User: What chemical problem does a nanobody face on the IPT/TIG domain of BACOVA_02650, from Bacteroides ovatus? This small domain of strands and loops mixes nonpolar side chains with polar groups, and covering it means displacing water.

Target sequence: PVVTAVSSTMPVVGSTVTITGQNFIEVSRVNINGEFDIPVGDITTSNTFDEISFVLPQAPTQSGHISVTAIGG

Starting nanobody: QVQLVESGGGLVQAGASLRLSCAASGSFDEDHPYNIGWYRQAPGKQRELVAAISSGNDSINYADSVKGRFTISRDRAKNMVYLQMNSLKPEDTAVYYCNFFQVPEVSFDVSWGQGTQVTVSS

Folding the sequences together gives this model.
Amino acid sequence: PVVTAVSSTMPVVGSTVTITGQNFIEVSRVNINGEFDIPVGDITTSNTFDEISFVLPQAPTQSGHISVTAIGG
Amino acid sequence: QVQLVESGGGLVQAGASLRLSCAASGSFDEDHPYNIGWYRQAPGKQRELVAAISSGNDSINYADSVKGRFTISRDRAKNMVYLQMNSLKPEDTAVYYCNFFQVPEVSFDVSWGQGTQVTVSS
């Protein structure tokens, strides 16, 4: 299972969101609040596979959870 | 949860000023940082950031298109956020939404107001 925590302090559209967790190996999907995906090419993964970063491309309309899909589950 | 109510929109001439107000109420996790601010949406366009203010240090983020013309401020005692809009242009015509955005752990907690229409005629 992928464990996700969000560490960004200013999550506005156009800002960088950083997610910390474990086993972010070959990340294939980042979904925001069940509403939209971050394009895979726009996602940066740390060399230690414990952080991913992306620019927030749009505002979610509802509260929700971030989900990350990766091989290292 | 946070509830947001906007006011202050209207129809004005190009070059005029308006001040939008957002009353915030309700409960949220005060131990985590949040942003409160303004987005706008014109017909056929995506909702875009206008200005936002951070909870901890009052750090402010403005869209490039409004820098120097718009000023965001807050009154913490009254739980109010304001957007002073000067030198308004027809391009500023949109529905303006107050927004609360907090990421306490693994969730994006988002609240929006109903929106207030701003129309700038040429």
């Amino acid at each position: 299972p992928v464990v996700t925590a969000v560490s960004s302090t200013m999550p506005v559209v156009g800002s960088t969101v950083t997610i910390t967790g474990q086993n972010f190996i070959e990340v294939s999907r980042v979904n925001i609040n069940g509403e939209f995906d971050i394009p895979v090419g726009d996602i940066t993964t740390s060399n230690t596979f414990d952080e991913i970063s992306f620019v927030l491309p749009q505002a979610p309309t509802q509260s929700g959870h971030i989900s990350v899909t990766a091989i290292g589950g | 949860q946070v509830q947001l109510v906007e006011s202050g929109g209207g129809l004005v001439q190009a070059g005029a000023s308006l001040r939008l107000s957002c009353a915030a109420s309700g409960s949220f996790d005060e131990d985590h940082p949040y942003n409160i601010g303004w987005y706008r949406q014109a017909p056929g366009k995506q909702r875009e950031l206008v200005a936002a203010i951070s909870s901890g240090n009052d750090s402010i983020n403005y869209a490039d298109s409004v820098k120097g013309r718009f000023t965001i401020s807050r009154d913490r005692a009254k739980n109010m956020v304001y957007l002073q809009m000067n030198s308004l242009k027809p391009e500023d015509t949109a529905v303006y939404y107050c927004n609360f955005f907090q990421v306490p752990e693994v969730s994006f907690d988002v609240s929006w107001g109903q929106g207030t229409q701003v129309t700038v005629s040429s």

Advisor: The binder has to fit the nonpolar surface closely while replacing the hydrogen bonds that buried polar groups lose. Every structure and every statement about binding here comes from computation, not experiment. Numbering runs sequentially along each chain, with no antibody scheme. The starting design, which has no reliable predicted pose, serves as the running best until a variant outscores it.

User: What does P33I+E105N do to the binder?

Advisor: It scores level with the start, which remains the running best. CDR1 loses a rigid proline and CDR3 a negative charge, but neither design docks convincingly, so there are no contacts to compare.

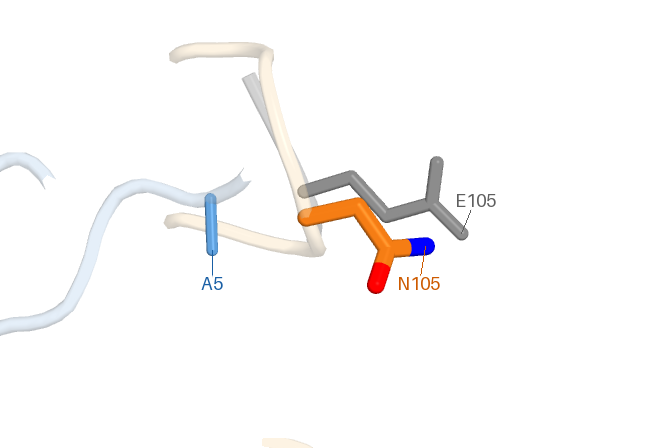
Binder mutation E105N with target A5, colored as in all close-ups: old side chain gray, new one orange, target residues blue. In every panel, a dashed line is a polar contact in that particular model; some don't hold up in repeat predictions, and the text doesn't count them.

User: How about S107P, in CDR3?

Advisor: It scores below the start and is dropped. Proline restricts the backbone and removes an amide hydrogen, which might hinder this loop, though there is no dependable pose in which to check.

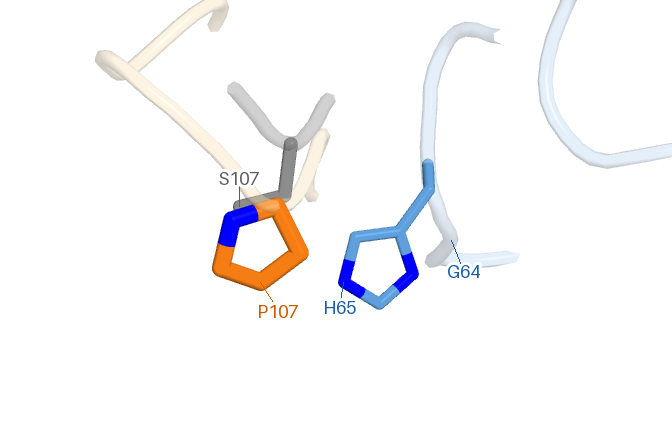
Binder mutation S107P with target G64 and H65.

User: And S59Y+F108T?

Advisor: The pair is inferior by the score. CDR2 gains an aromatic ring while CDR3 loses one. The placement stays uncertain, and neither mutation can be blamed separately.

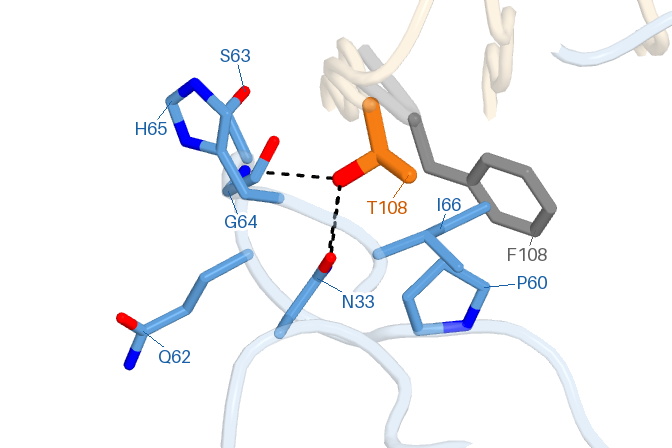
Binder mutation F108T with target N33, P60 and Q62 through I66.

User: What happens with F101W?

Advisor: The modelled interaction gets weaker. Tryptophan keeps this CDR3 position aromatic but adds bulk and a polar NH. Either could be awkward, and no trustworthy pose shows which.

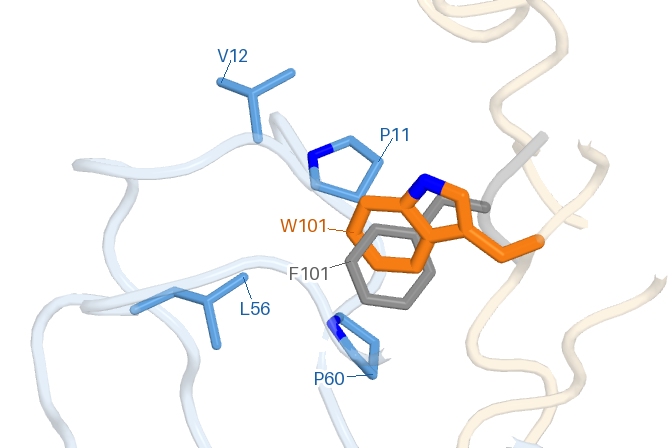
Binder mutation F101W with target P11, V12, L56 and P60.

User: What does S59G change?

Advisor: The score is essentially unchanged, so the start stays. Removing this small CDR2 side chain allows more backbone freedom but leaves the binder without a defined placement.

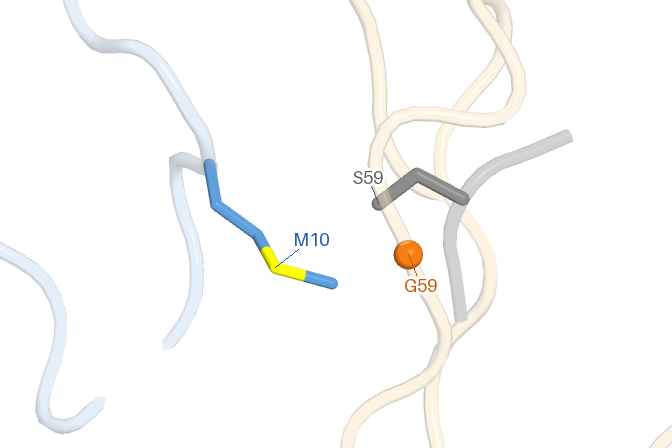
Binder mutation S59G with target M10.

User: How does V106T+F108R fare?

Advisor: It is predicted to destabilize the complex. Two nonpolar CDR3 residues become polar, one of them charged. That could make burial costlier, but the docking is still too uncertain to tell.

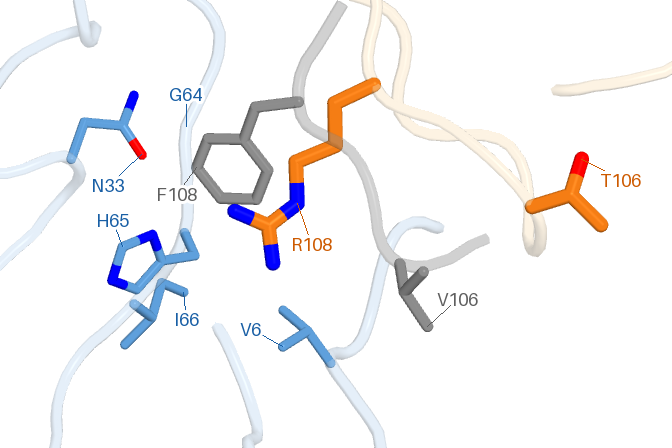
Binder mutations F108R and V106T with target V6, N33, G64, H65 and I66, the old binder overlaid on the new pose.

User: What about N35K+F101S?

Advisor: This variant also scores below the start. It puts a long, charged side chain in CDR1 and strips a ring from CDR3, with no credible contacts to explain the decline.

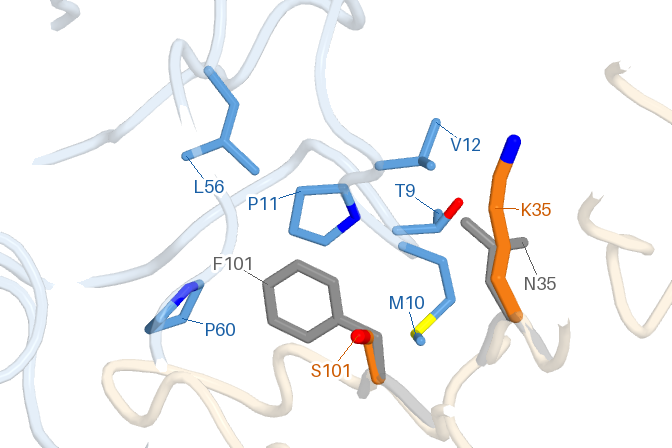
Binder mutations N35K and F101S with target T9 through V12, L56 and P60.

User: And F101H+E105S?

Advisor: By the score it is inferior, so the start is still the running best. Histidine offers a smaller, more polar ring, and serine removes a charge. The pose remains unresolved, as does each mutation's share.

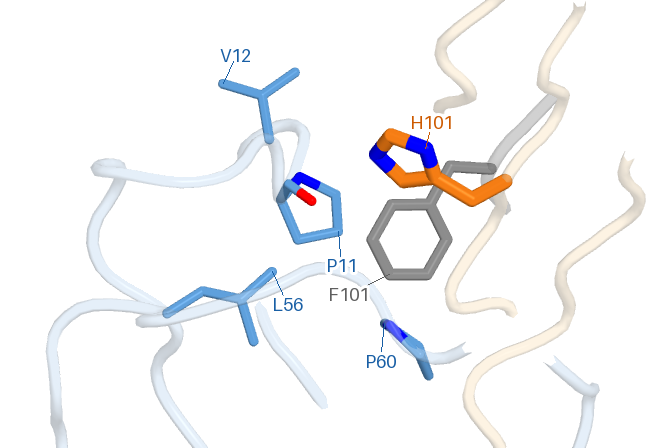
Binder mutation F101H with target P11, V12, L56 and P60.

User: What comes of N35T?

Advisor: It is predicted to stabilize the complex and becomes the running best. A credible pose now appears, in which binder T35, in CDR1, rests against target M10, P11 and V12 and hydrogen-bonds to the backbone of P11. Threonine carries a methyl and a hydroxyl on a short branch, which plausibly suits a nonpolar loop with an exposed backbone carbonyl. Asparagine can also form hydrogen bonds, but has less nonpolar surface.

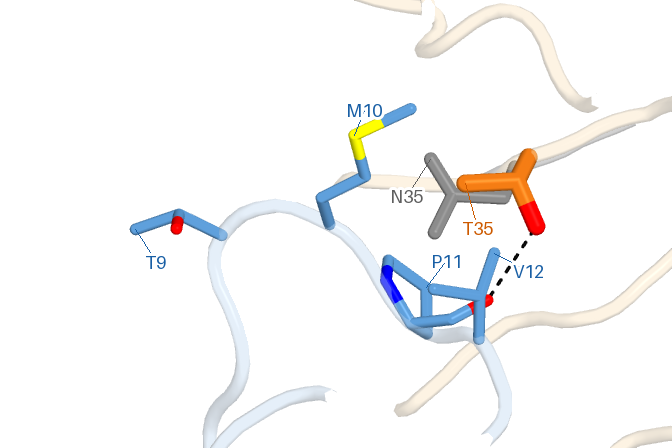
Binder mutation N35T with target T9, M10, P11 and V12.

User: With T35 in place, what does I53P do?

Advisor: The modelled interaction weakens, and the mutation is discarded. In CDR2, I53 only grazes target M10, and proline grazes M10 and V12. The larger changes lie elsewhere. Binder T35 loses target V12, binder N61 loses M10, and framework Y39 loses its hydrogen bond to the backbone of target V13. New contacts of binder P33 with target T9 and of Y39 with target A59 apparently fail to compensate. Proline may be distorting the backbone that positions these residues.

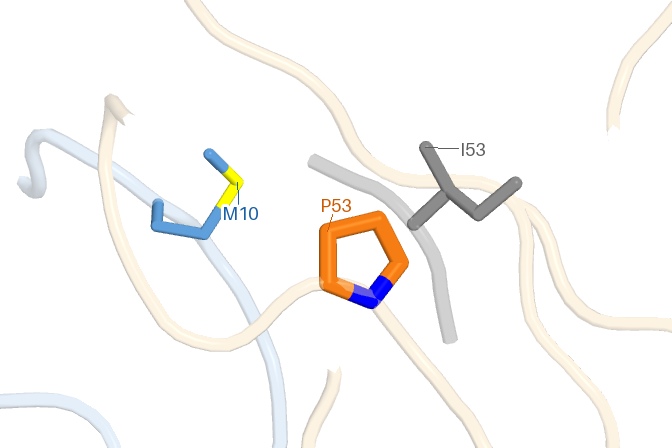
Binder mutation I53P with target M10, the old binder overlaid on the new pose.

User: How does E105R+V110N turn out?

Advisor: It scores far below the running best, and the pose is no longer reliable. Before this step, E105 makes a backbone-to-backbone hydrogen bond with target V6, while V110 lies against target P60 and Q62 and bonds through its backbone to S63. Reversing one charge or replacing valine with a polar amide could each unsettle CDR3, and the step cannot separate them.

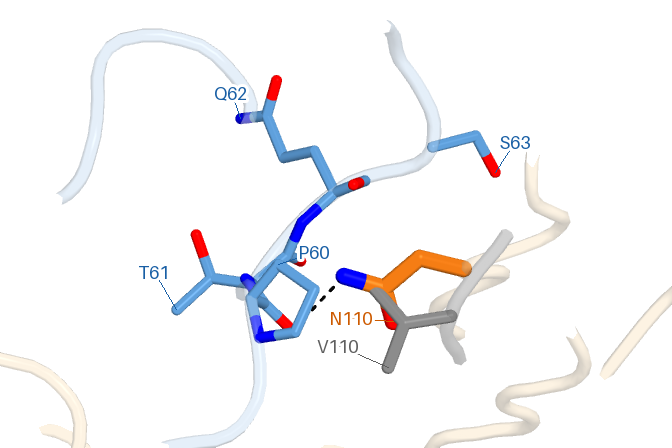
Binder mutation V110N with target P60, T61, Q62 and S63.

User: What about V103F+E105G?

Advisor: The pair is superior by the score, and both mutations join T35 in the running best. V103 touches target V6, S7 and P11; phenylalanine keeps these and also reaches S8 and V17. G105 retains the bond to V6, which needs only backbone atoms. The larger ring may cover the patch more fully, and glycine may ease the turn, but neither is tested alone.

Nearby contacts shift too. Binder F108 trades target V6 for N33 and S63, binder Y39 gains A59, and binder T35 and F101 both lose V12.

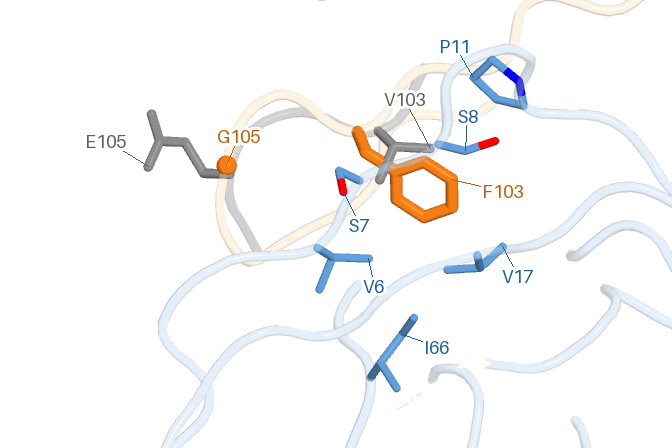
Binder mutations V103F and E105G with target V6, S7, S8, P11, V17 and I66.

User: What is the effect of T35V+F101E?

Advisor: It is predicted to destabilize the complex greatly and is not kept. Valine resembles threonine in shape but lacks the hydroxyl, and position 35 gives up its packing and hydrogen bond with target P11, touching M10 instead. F101 sits against target P11, L56 and P60, whereas glutamate merely brushes P11 and V12. A charge probably suits that nonpolar cluster poorly, although either mutation could contribute.

Binder F103 also loses target S7, S8 and V17. Binder V106 gains contact with target V3 and a backbone bond with I66, and F108 gains a backbone bond to N33, yet these do not rescue the score.

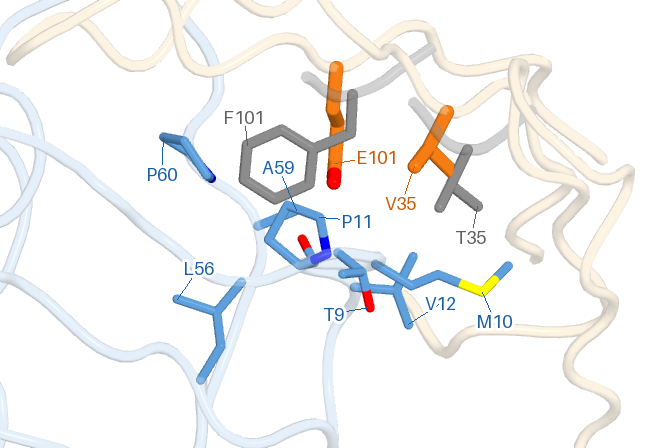
Binder mutations T35V and F101E with target T9 through V12, L56, A59 and P60.

User: And Y34V+V110S?

Advisor: The modelled interaction gets much weaker, so the running best stands. In CDR1, Y34 just skims target P11, and valine makes no lasting contact. S110 keeps valine's contacts with target Q62 and S63, and adds packing and a hydrogen bond at P60. Binder T35 regains V12, while Y39 loses its bond to the V13 backbone. These contacts do not readily explain so large a drop; Y34 might help shape the binder's own loops.

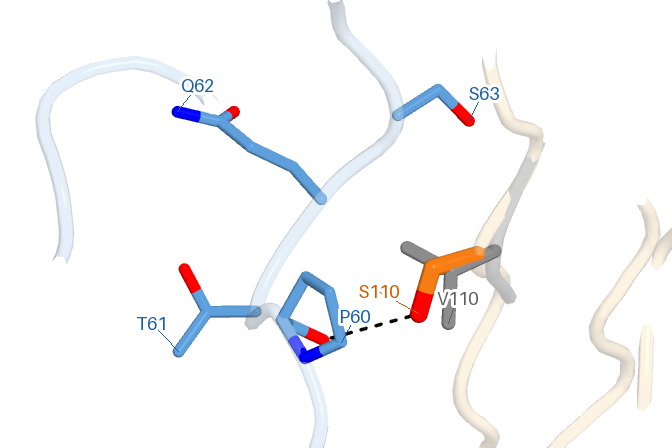
Binder mutation V110S with target P60, T61, Q62 and S63.

User: What does F101Y+F108E give?

Advisor: It is far inferior by the score, with no dependable pose left. In the running best, F101 meets target P11, L56 and P60. F108 spreads across target I32, N33, P60 and S63 through I66, pairing its backbone with G64. Both mutations bring polar groups to places held by nonpolar rings, so either could be responsible.

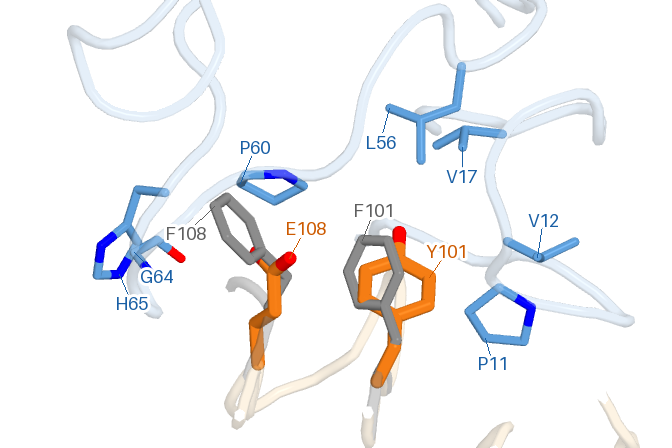
Binder mutations F108E and F101Y with target P11, V12, V17, L56, P60, G64 and H65, the variant overlaid on the earlier design's pose.

User: What about F101Y alone?

Advisor: This too scores far below the running best and has no reliable pose. One added hydroxyl is therefore enough to upset the prediction, and the cost of F108E remains unknown. The space among target P11, L56 and P60 seems to offer neither room nor a partner for that group. A snug nonpolar site would also fit the declines with tryptophan, serine, histidine and glutamate, though only tryptophan is tried alone, and without a clear pose.

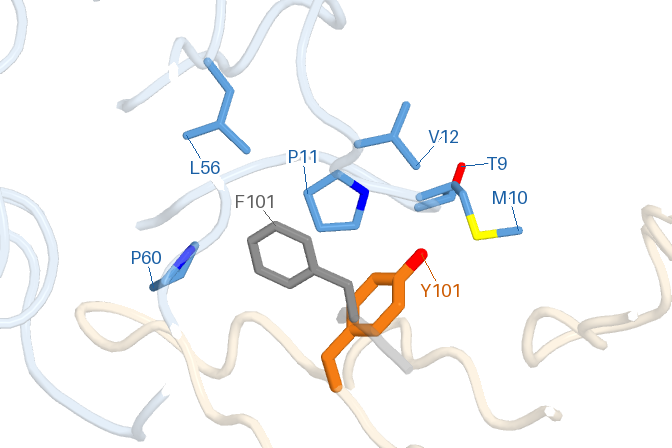
Binder mutation F101Y with target T9 through V12, L56 and P60.

User: How does H32Y+S107G fare?

Advisor: It scores above the running best and takes its place. Neither histidine nor tyrosine at CDR1 position 32 touches the target consistently. S107 rests on target H65, while glycine only lightly meets V6, G64 and H65. Direct contacts do not account for the gain. Glycine may let CDR3 settle more comfortably, which would fit the earlier decline with rigid proline, but H32Y could contribute indirectly.

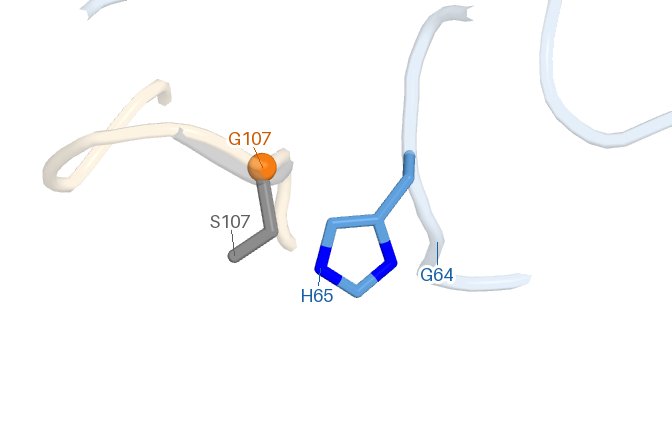
Binder mutation S107G with target G64 and H65.

User: Which design comes out best overall?

Advisor: The one carrying H32Y+N35T+V103F+E105G+S107G. It scores far above the start, although its predicted interface is only moderately confident.

Final nanobody: QVQLVESGGGLVQAGASLRLSCAASGSFDEDYPYTIGWYRQAPGKQRELVAAISSGNDSINYADSVKGRFTISRDRAKNMVYLQMNSLKPEDTAVYYCNFFQFPGVGFDVSWGQGTQVTVSS

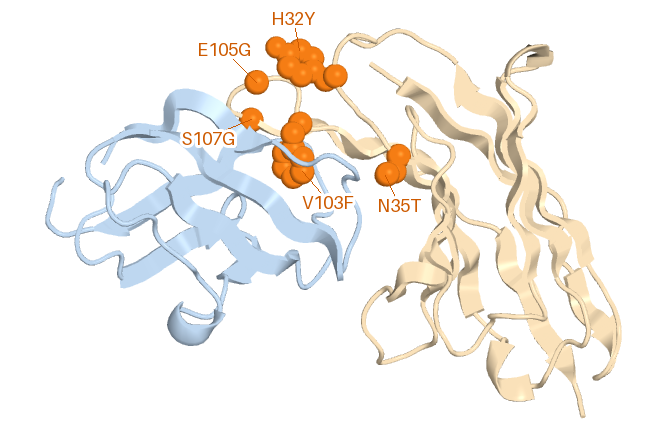
The whole final complex, with the target pale blue, the binder pale orange and side chains that differ from the start as orange spheres.

User: So what does this target want from a binder?

Advisor: The predictions favor nonpolar packing combined with hydrogen bonds to the target's backbone. Binder position 35 does best with a small side chain that offers both, as threonine does at target M10 and P11. Position 101 favors phenylalanine against target P11, L56 and P60. Phenylalanine also appears to suit position 103, over target V6 and V17, and position 108, beside I32 and S63 through I66, though neither is isolated by a single mutation.

Binder G105, F108 and V110 use their backbones to bond with target V6, G64 and S63. The glycines at 105 and 107 each arrive in a favorable pair. The framework takes part too: Y39 and W112 bond to the backbones of target V13 and P60, and L49 covers V12.

The predictions argue against added polarity or bulk at binder position 101 and against proline at 53 or 107. More tentatively, since the evidence comes from paired mutations, they disfavor polar replacements at 108 and 110 and the loss of Y34 or the T35 hydroxyl.